User: What chemical problem does this site on the MerR regulator from Betaproteobacteria pose?

Advisor: The site on this DNA-binding transcriptional regulator is mostly helical and mixes arginines and threonines with tyrosines, leucines and methionines. A binder has to cover greasy surface while giving charged and polar groups suitable partners. Every structure and binding effect here is computed, not measured.

User: The target sequence is: MTTFLSIAEAAAATGLSATTLRYYEQIGLIAPIERRSGARRYGDADLRWIEFLVRLRATGMSMRDMQRYAELLRLGPTPDSVAERQALLEDHARRVEADLDTLTDTLARIRAKISGYAALKAPDAPGAADAPLCSTTRRSAA

The starting 65-residue minibinder is: MEMTPEEVEKALKFIEEQLEKRGVEYDPEFVIEIFNYFVKKYLKLVKNIEEFLEIIDKKLDEYLQ

Predicted structure:
Amino acid sequence: MTTFLSIAEAAAATGLSATTLRYYEQIGLIAPIERRSGARRYGDADLRWIEFLVRLRATGMSMRDMQRYAELLRLGPTPDSVAERQALLEDHARRVEADLDTLTDTLARIRAKISGYAALKAPDAPGAADAPLCSTTRRSAA
Amino acid sequence: MEMTPEEVEKALKFIEEQLEKRGVEYDPEFVIEIFNYFVKKYLKLVKNIEEFLEIIDKKLDEYLQ
């Protein structure tokens, strides 16, 4: 059974405004949406594609790269089109992996600080006179 | 400047808000027309999204006349 959404329903489902959805259609990020009785009908394939675009956007893909990827999809699965699609996504994935590594390192540094403060609050801790952000002493549990 | 997808959405929303403030009726096509006009004429003249929105605020009445 095929479910179709109005532009207002598609906006709610994807988190984009109706104006953004229309703009994305105008610039080719979204293929022309089927109309029935003059009203746009967003199908399951349209929504899956828009959800993927939202993810690419949220992870920092540029407008230009998103437009190129969409253009390549419309060219069909020629060897050159497929190769360039793959290259675009591989390059994006490398950037996302770098961001993930940065977040992982940051989290580790935050957890080290948390552990340091927990050690200062322990019953045997030296007291409140310690430097707030620096300690040359580390406990093995930290 | 080159706009991120988030900056594009911010500009489209800002245009809607500016039209509402002036009591001007609009649909998505009209908002996009205004957006494209300002992009074509002013985007290369600004350093960031805040300057771009400032120009829209200052010059929208000239566009609407």

Before I order E6D/E9D, does it hurt binding?

Advisor: No, it is predicted to help. Both positions lie in the binder's first helix. E6 only rests against target R57, whereas D6 forms a salt bridge with it. D9 keeps E9's bridge to R57 and adds a hydrogen bond to target T20, although binder V8 loses touch with target M63. Shorter acids probably place their charges better here. This mutant becomes the incumbent, the design to beat.

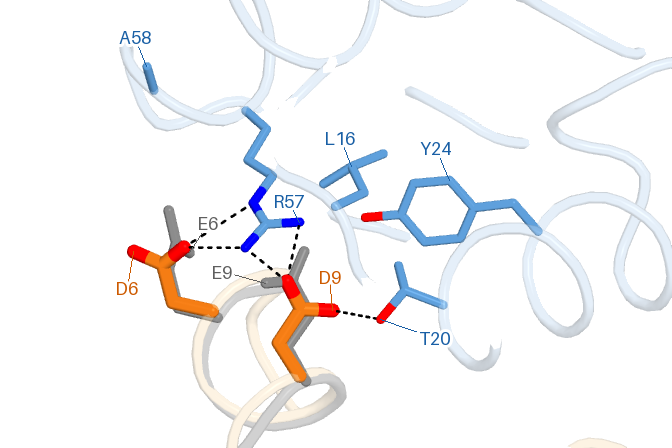
E6D/E9D near target T20 and R57, with old side chains gray, new ones orange and target residues blue. Dashes in these pictures mark polar contacts in a single prediction; the discussion ignores those that don't recur across predictions.

User: Will the target be bound less tightly after E16F/P28H?

Advisor: Yes, far less tightly, the prediction says. E16, in the first helix, hydrogen-bonds to target T19, which phenylalanine's side chain cannot do. P28, in the second, lies against target T19 and R22, where histidine may be too bulky. The mutant has no reliable modelled placement, so these are inferences.

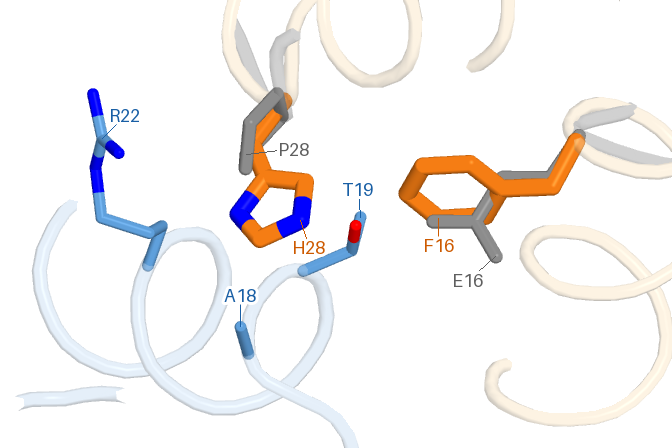
E16F/P28H laid onto the incumbent's pose, near target A18, T19 and R22.

User: How does E2D/E16G compare with the incumbent?

Advisor: It is predicted to bind much worse, with no dependable arrangement of the complex. E2, in a binder loop, bridges to target R64, and aspartate may fall short. Glycine gives up E16's bond to target T19 and tends to destabilize helices.

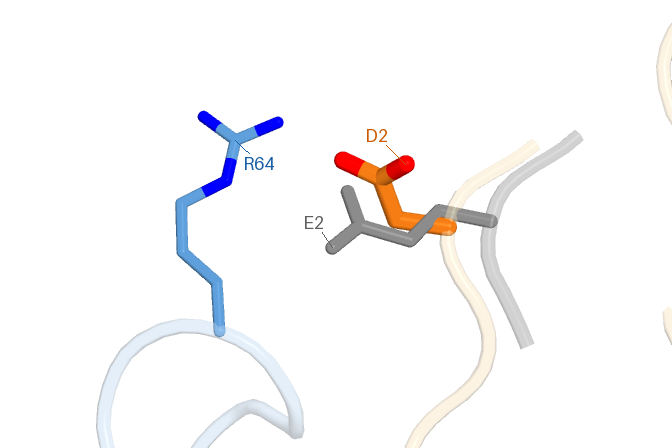
E2D beside target R64.

User: Is D9W/I32V likely to hurt the interaction?

Advisor: Yes, it is predicted to hurt badly, leaving the binder's position uncertain. Tryptophan cannot supply the carboxylate that engages target T20 and R57. Valine shortens I32, which sits in the second helix against target T19, R22 and Y23. Either could be responsible.

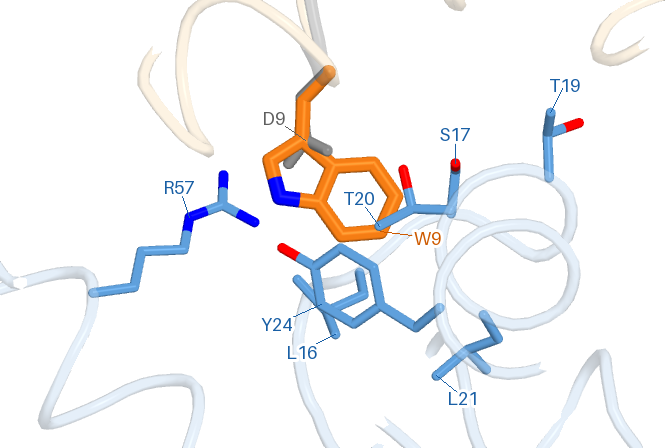
D9W laid onto the incumbent's pose, near target T20, Y24 and R57.

User: True or false: E2D/E16K would favor binding.

Advisor: False; it is predicted to disfavor binding strongly, again without a trustworthy complex. Lysine suits a helix better than glycine, but replaces target T19's acidic partner with a positive charge near an arginine-rich surface. Because E2D recurs, the blame cannot be pinned on position 16.

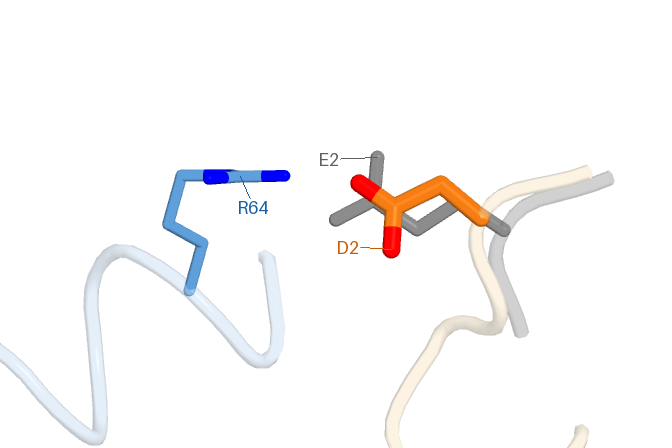
E2D and target R64.

User: Before I order L12R/F35M, does it hurt binding?

Advisor: Yes, predicted binding suffers greatly, and no convincing docking emerges. Binder L12 covers target T19 and Y23, while F35, in the second helix, also meets Y23. Arginine in that nonpolar contact is probably costly, and methionine lacks phenylalanine's flat ring.

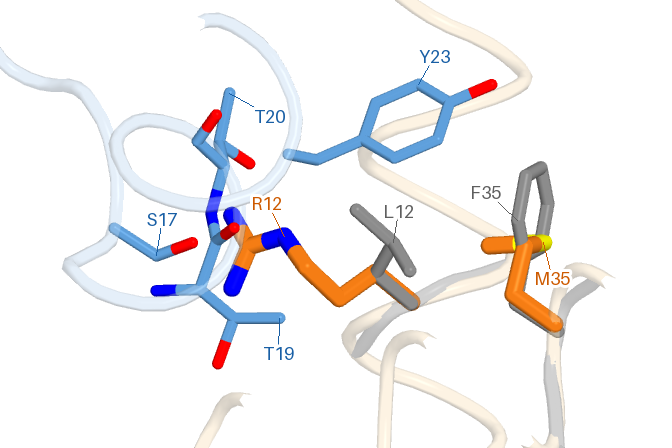
L12R/F35M laid onto the incumbent's pose, near target T19, T20 and Y23.

User: Will the target be bound less tightly after D6E/P28D?

Advisor: Yes, much less tightly in the model. E6 still bridges to target R57, and binder V8 regains target M63. D28 keeps proline's contacts with target T19 and R22, reaches A18 and hydrogen-bonds to T19. These contacts don't explain the drop, though partly burying a charge at 28 might.

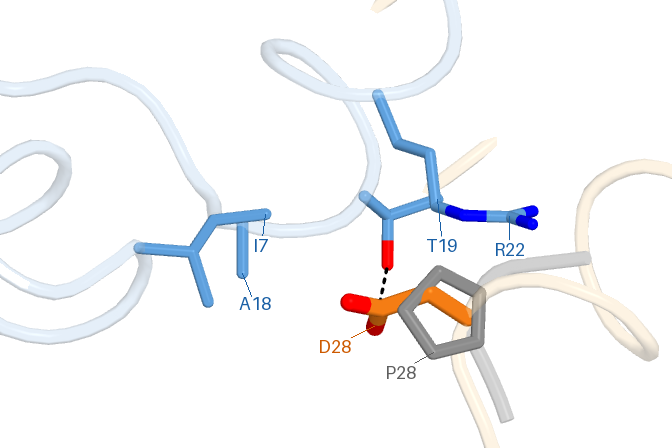
P28D near target A18, T19 and R22.

User: How does I32T/F35Y compare with the incumbent?

Advisor: Its predicted binding is worse. The smaller, more polar T32 keeps target R22 and Y23 but loses T19. Y35 meets target Y23 as phenylalanine does, and binder E29 gains a salt bridge to target R40. Thinner nonpolar coverage may outweigh that gain.

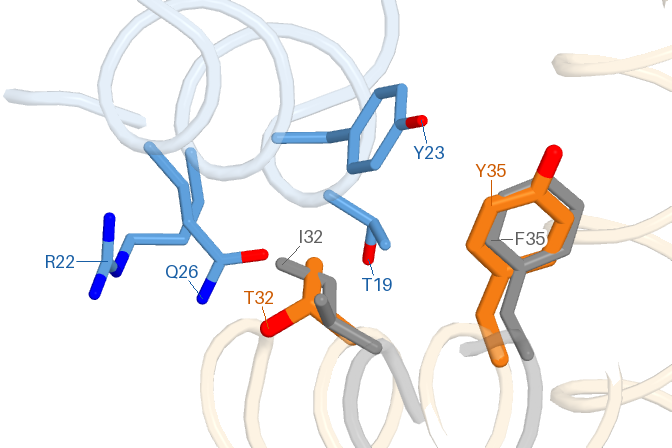
I32T/F35Y near target T19, R22 and Y23.

User: Is P28N/I32L likely to hurt the interaction?

Advisor: No, it is expected to help. N28 gives up proline's contact with target R22 but reaches A18 and hydrogen-bonds to T19, much as aspartate does, without the charge. L32 touches the same target residues as isoleucine, T19, R22 and Y23, and generally suits helices better. Both replacements join the incumbent, with their separate contributions unknown.

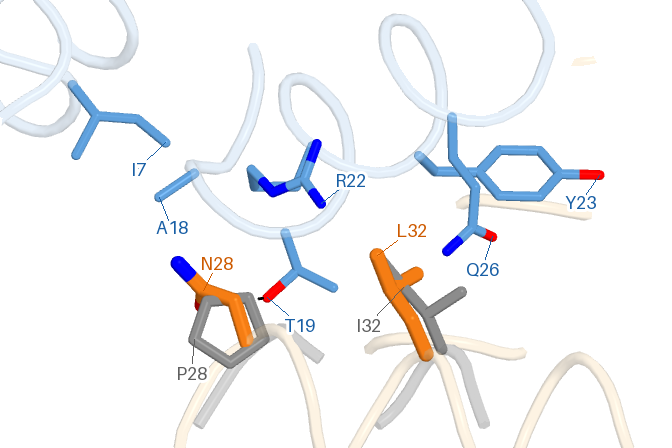
P28N/I32L near target A18, T19, R22 and Y23.

User: True or false: E2D/E29K would favor binding.

Advisor: False; the computed effect is strongly unfavorable, with no settled placement. Binder E2 now only grazes target R64, but E29, in the second helix, bridges to target R22. Lysine would turn that attraction into repulsion, although E2D remains a possible contributor.

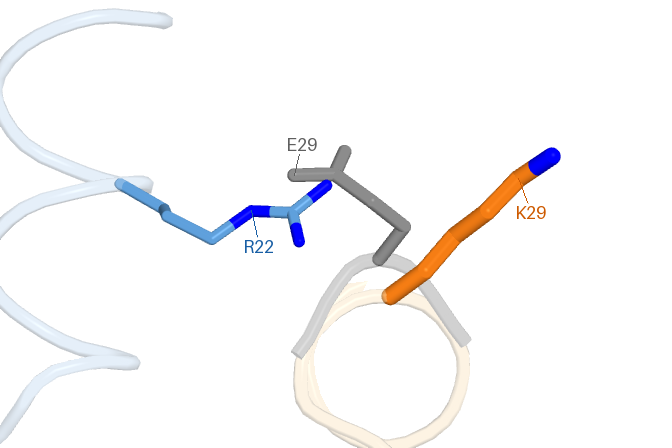
E29K beside target R22.

User: Before I order E2K/N36K, does it hurt binding?

Advisor: Yes, severely by prediction, and the complex is left unresolved. K2 brings positive charge toward target R64. N36, in the second helix, hydrogen-bonds to target Q26, a pairing of amides that the longer lysine may not reproduce.

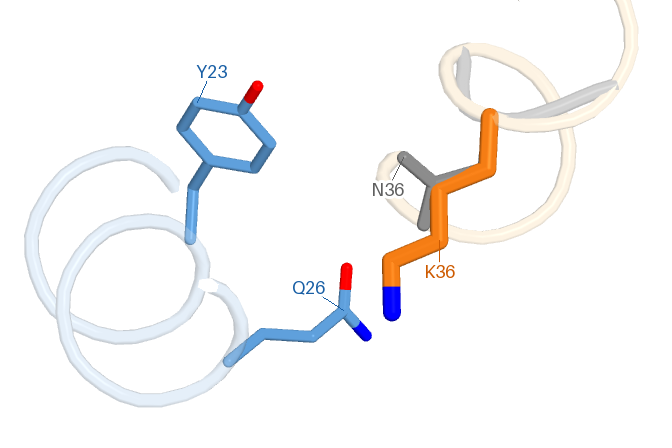
N36K laid onto the incumbent's pose, near target Y23 and Q26.

User: Will the target be bound less tightly after P5L/V8M?

Advisor: Yes, far less tightly as modelled, with no credible fit. In the first helix, P5 touches target R57, M63 and M66, while V8 touches Y23. Both replacements remain hydrophobic, so enlarging these neighbors together may cause crowding.

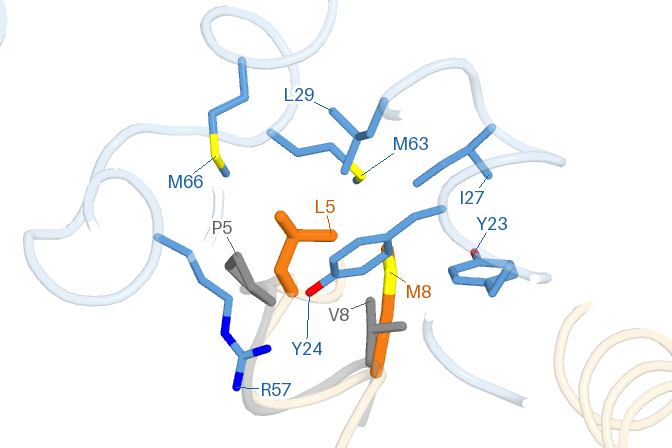
P5L/V8M near target Y23, R57, M63 and M66.

User: How does P5M/L32I compare with the incumbent?

Advisor: It comes out much worse in predicted binding. M5 keeps proline's partners and extends to target Y24 and L29. I32 retains leucine's partners, while binder V8 gains target M63 and binder L12 gains target Y23. These broader contacts leave the decline unexplained.

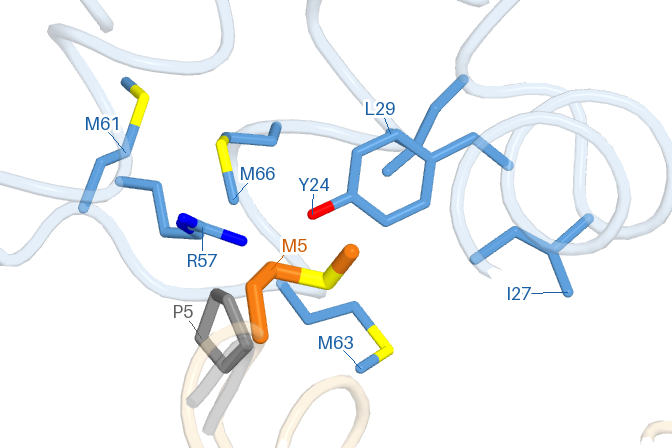
P5M near target Y24, L29, R57, M63 and M66.

User: Is N28D/F35L likely to hurt the interaction?

Advisor: Yes, the model expects serious harm and cannot place the binder reliably. Aspartate puts a charge where N28's neutral amide meets target A18 and T19, and leucine removes the ring against target Y23. Each echoes an earlier unfavorable mutant, but neither is tested alone.

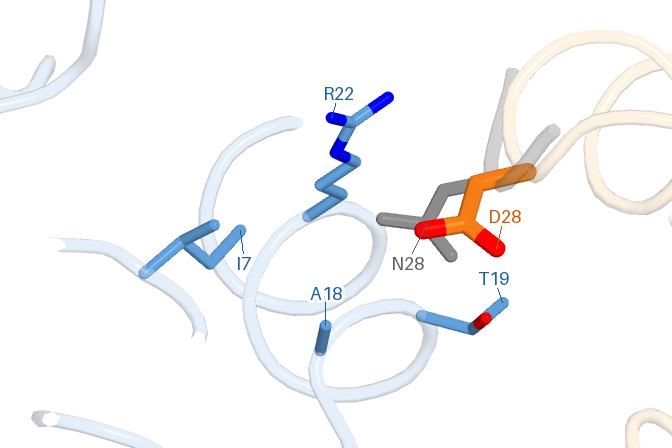
N28D near target A18, T19 and R22.

User: True or false: T4I/D6A would favor binding.

Advisor: False; predicted binding falls sharply, and the binder's orientation is uncertain. T4, in the loop before the first helix, just brushes target M63. Isoleucine there may remove a helix-capping hydroxyl, while alanine eliminates the acid that D6 offers target R57.

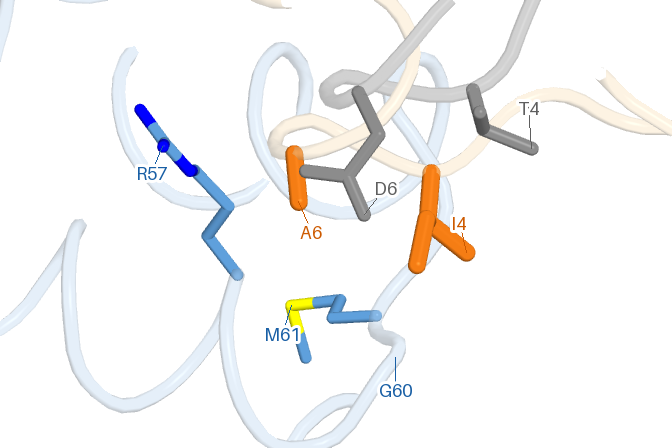
T4I/D6A near target R57, G60 and M61.

User: Before I order E16K/E29R, does it hurt binding?

Advisor: Yes, the predicted loss is large, with no well-defined complex. The acids that partner target T19 and R22 both become bases. Repulsion from the target's arginines is a plausible cause, consistent with the other charge reversals.

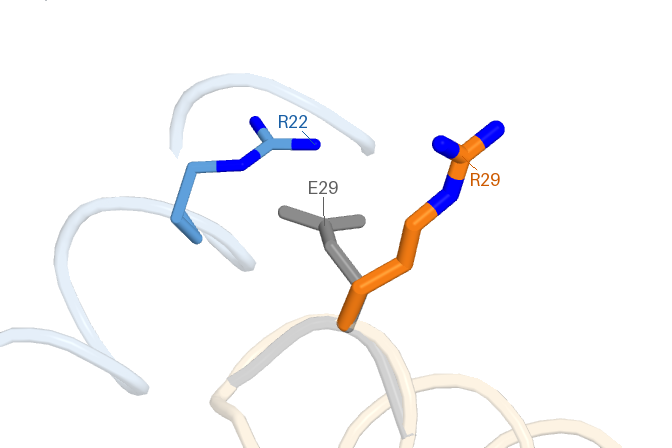
E29R laid onto the incumbent's pose, beside target R22.

User: Will the target be bound less tightly after P5L/L32I?

Advisor: Yes, less tightly by prediction. Like methionine, L5 adds target Y24 and L29 to proline's partners. I32 keeps leucine's contacts, and binder L12 gains target Y23. The drop is smaller than with P5M/L32I, suggesting that leucine suits position 5 better than methionine. The shared L32I might cost something in both, though the contacts don't show why.

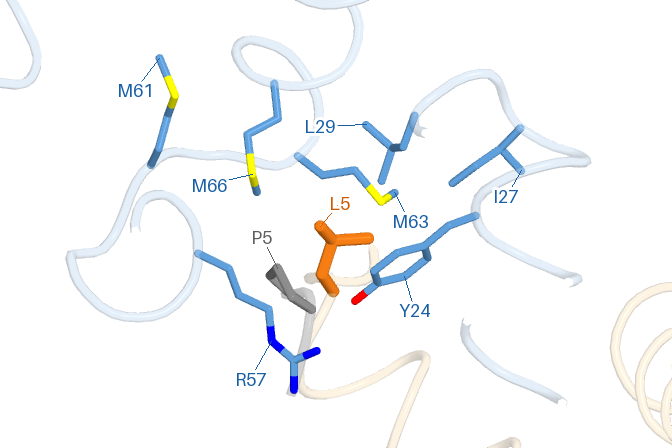
P5L near target Y24, L29, R57, M63 and M66.

User: How does P5W/L12F compare with the incumbent?

Advisor: It is predicted to bind better. W5 keeps target R57, M63 and M66, adds Y24, L29, L53 and S62, and hydrogen-bonds to the backbone of M61. Its broad ring and NH donor offer what leucine and methionine cannot. F12 spans target T19, T20 and Y23, where L12 touches only T19.

Elsewhere, binder N28 now contacts and hydrogen-bonds to target R22, while E29 loses its salt bridge to it. Binder E16 and L32 both let go of target T19. The aromatic pair probably outweighs these losses, though neither earns the credit alone. Both enter the incumbent.

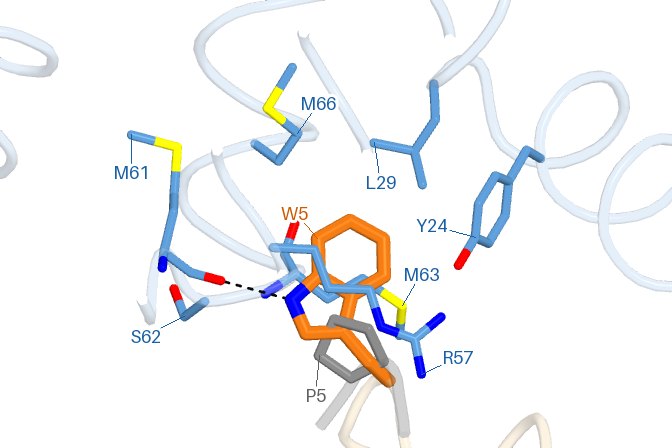
P5W near target Y24, L29, R57, M61, M63 and M66.

User: Is E29D/L32E likely to hurt the interaction?

Advisor: Yes, it is expected to hurt greatly, and no reliable pose remains. Aspartate shortens E29, which rests against target R22. Glutamate puts a charge where L32 covers target R22 and Y23, suggesting that a nearby arginine is not reason enough for an acid.

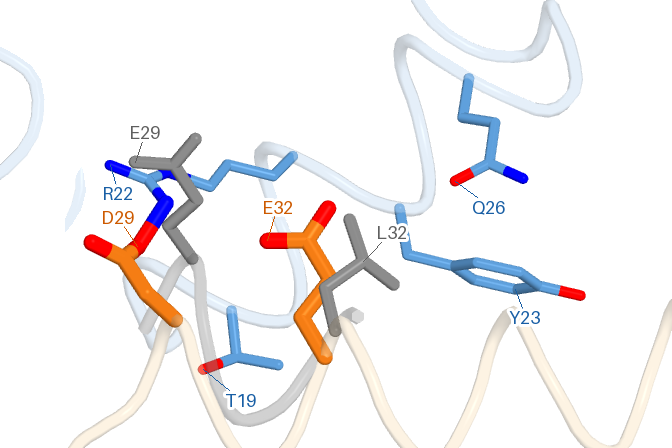
E29D/L32E near target R22, Y23 and Q26.

User: Which design comes out best overall?

Advisor: The one carrying P5W/E6D/E9D/L12F/P28N/I32L, which has a confidently modelled interface and far better predicted binding than the start.

Its sequence is: MEMTWDEVDKAFKFIEEQLEKRGVEYDNEFVLEIFNYFVKKYLKLVKNIEEFLEIIDKKLDEYLQ

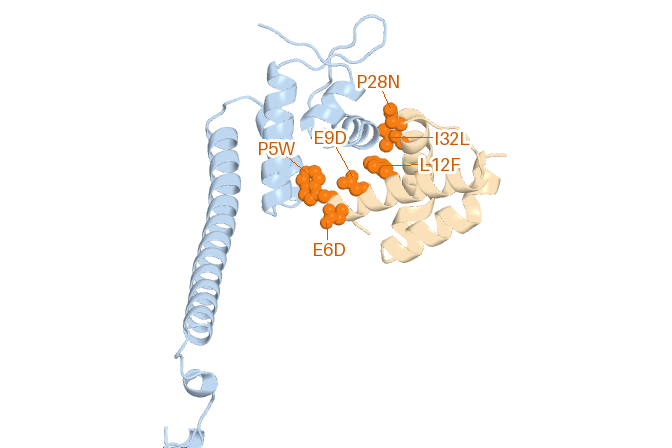
The final complex, with the target pale blue, the binder pale orange and side chains that differ from the start as orange spheres.

User: What does this target want from a binder?

Advisor: The predictions favor a large aromatic at binder position 5, with tryptophan filling the patch around target Y24, L29, M63 and M66 and bonding to M61's backbone. Beside it, they favor short acids at 6 and 9 for target R57, with D9 also serving T20.

Around target T19, R22 and Y23, they favor a nonpolar cover from binder V8, F12, V31, L32 and F35. At the edges, the preferred design has neutral amides at 28 and 36 for target R22 and Q26, and glutamates at 2 and 29 near target R64 and R22.

They disfavor mutants that turn acids into bases, put charge at 12, 28 or 32, shrink 32 or remove the ring at 35. These replacements all come in pairs, so individual preferences remain inferences, and extra contacts alone do not guarantee better predicted binding.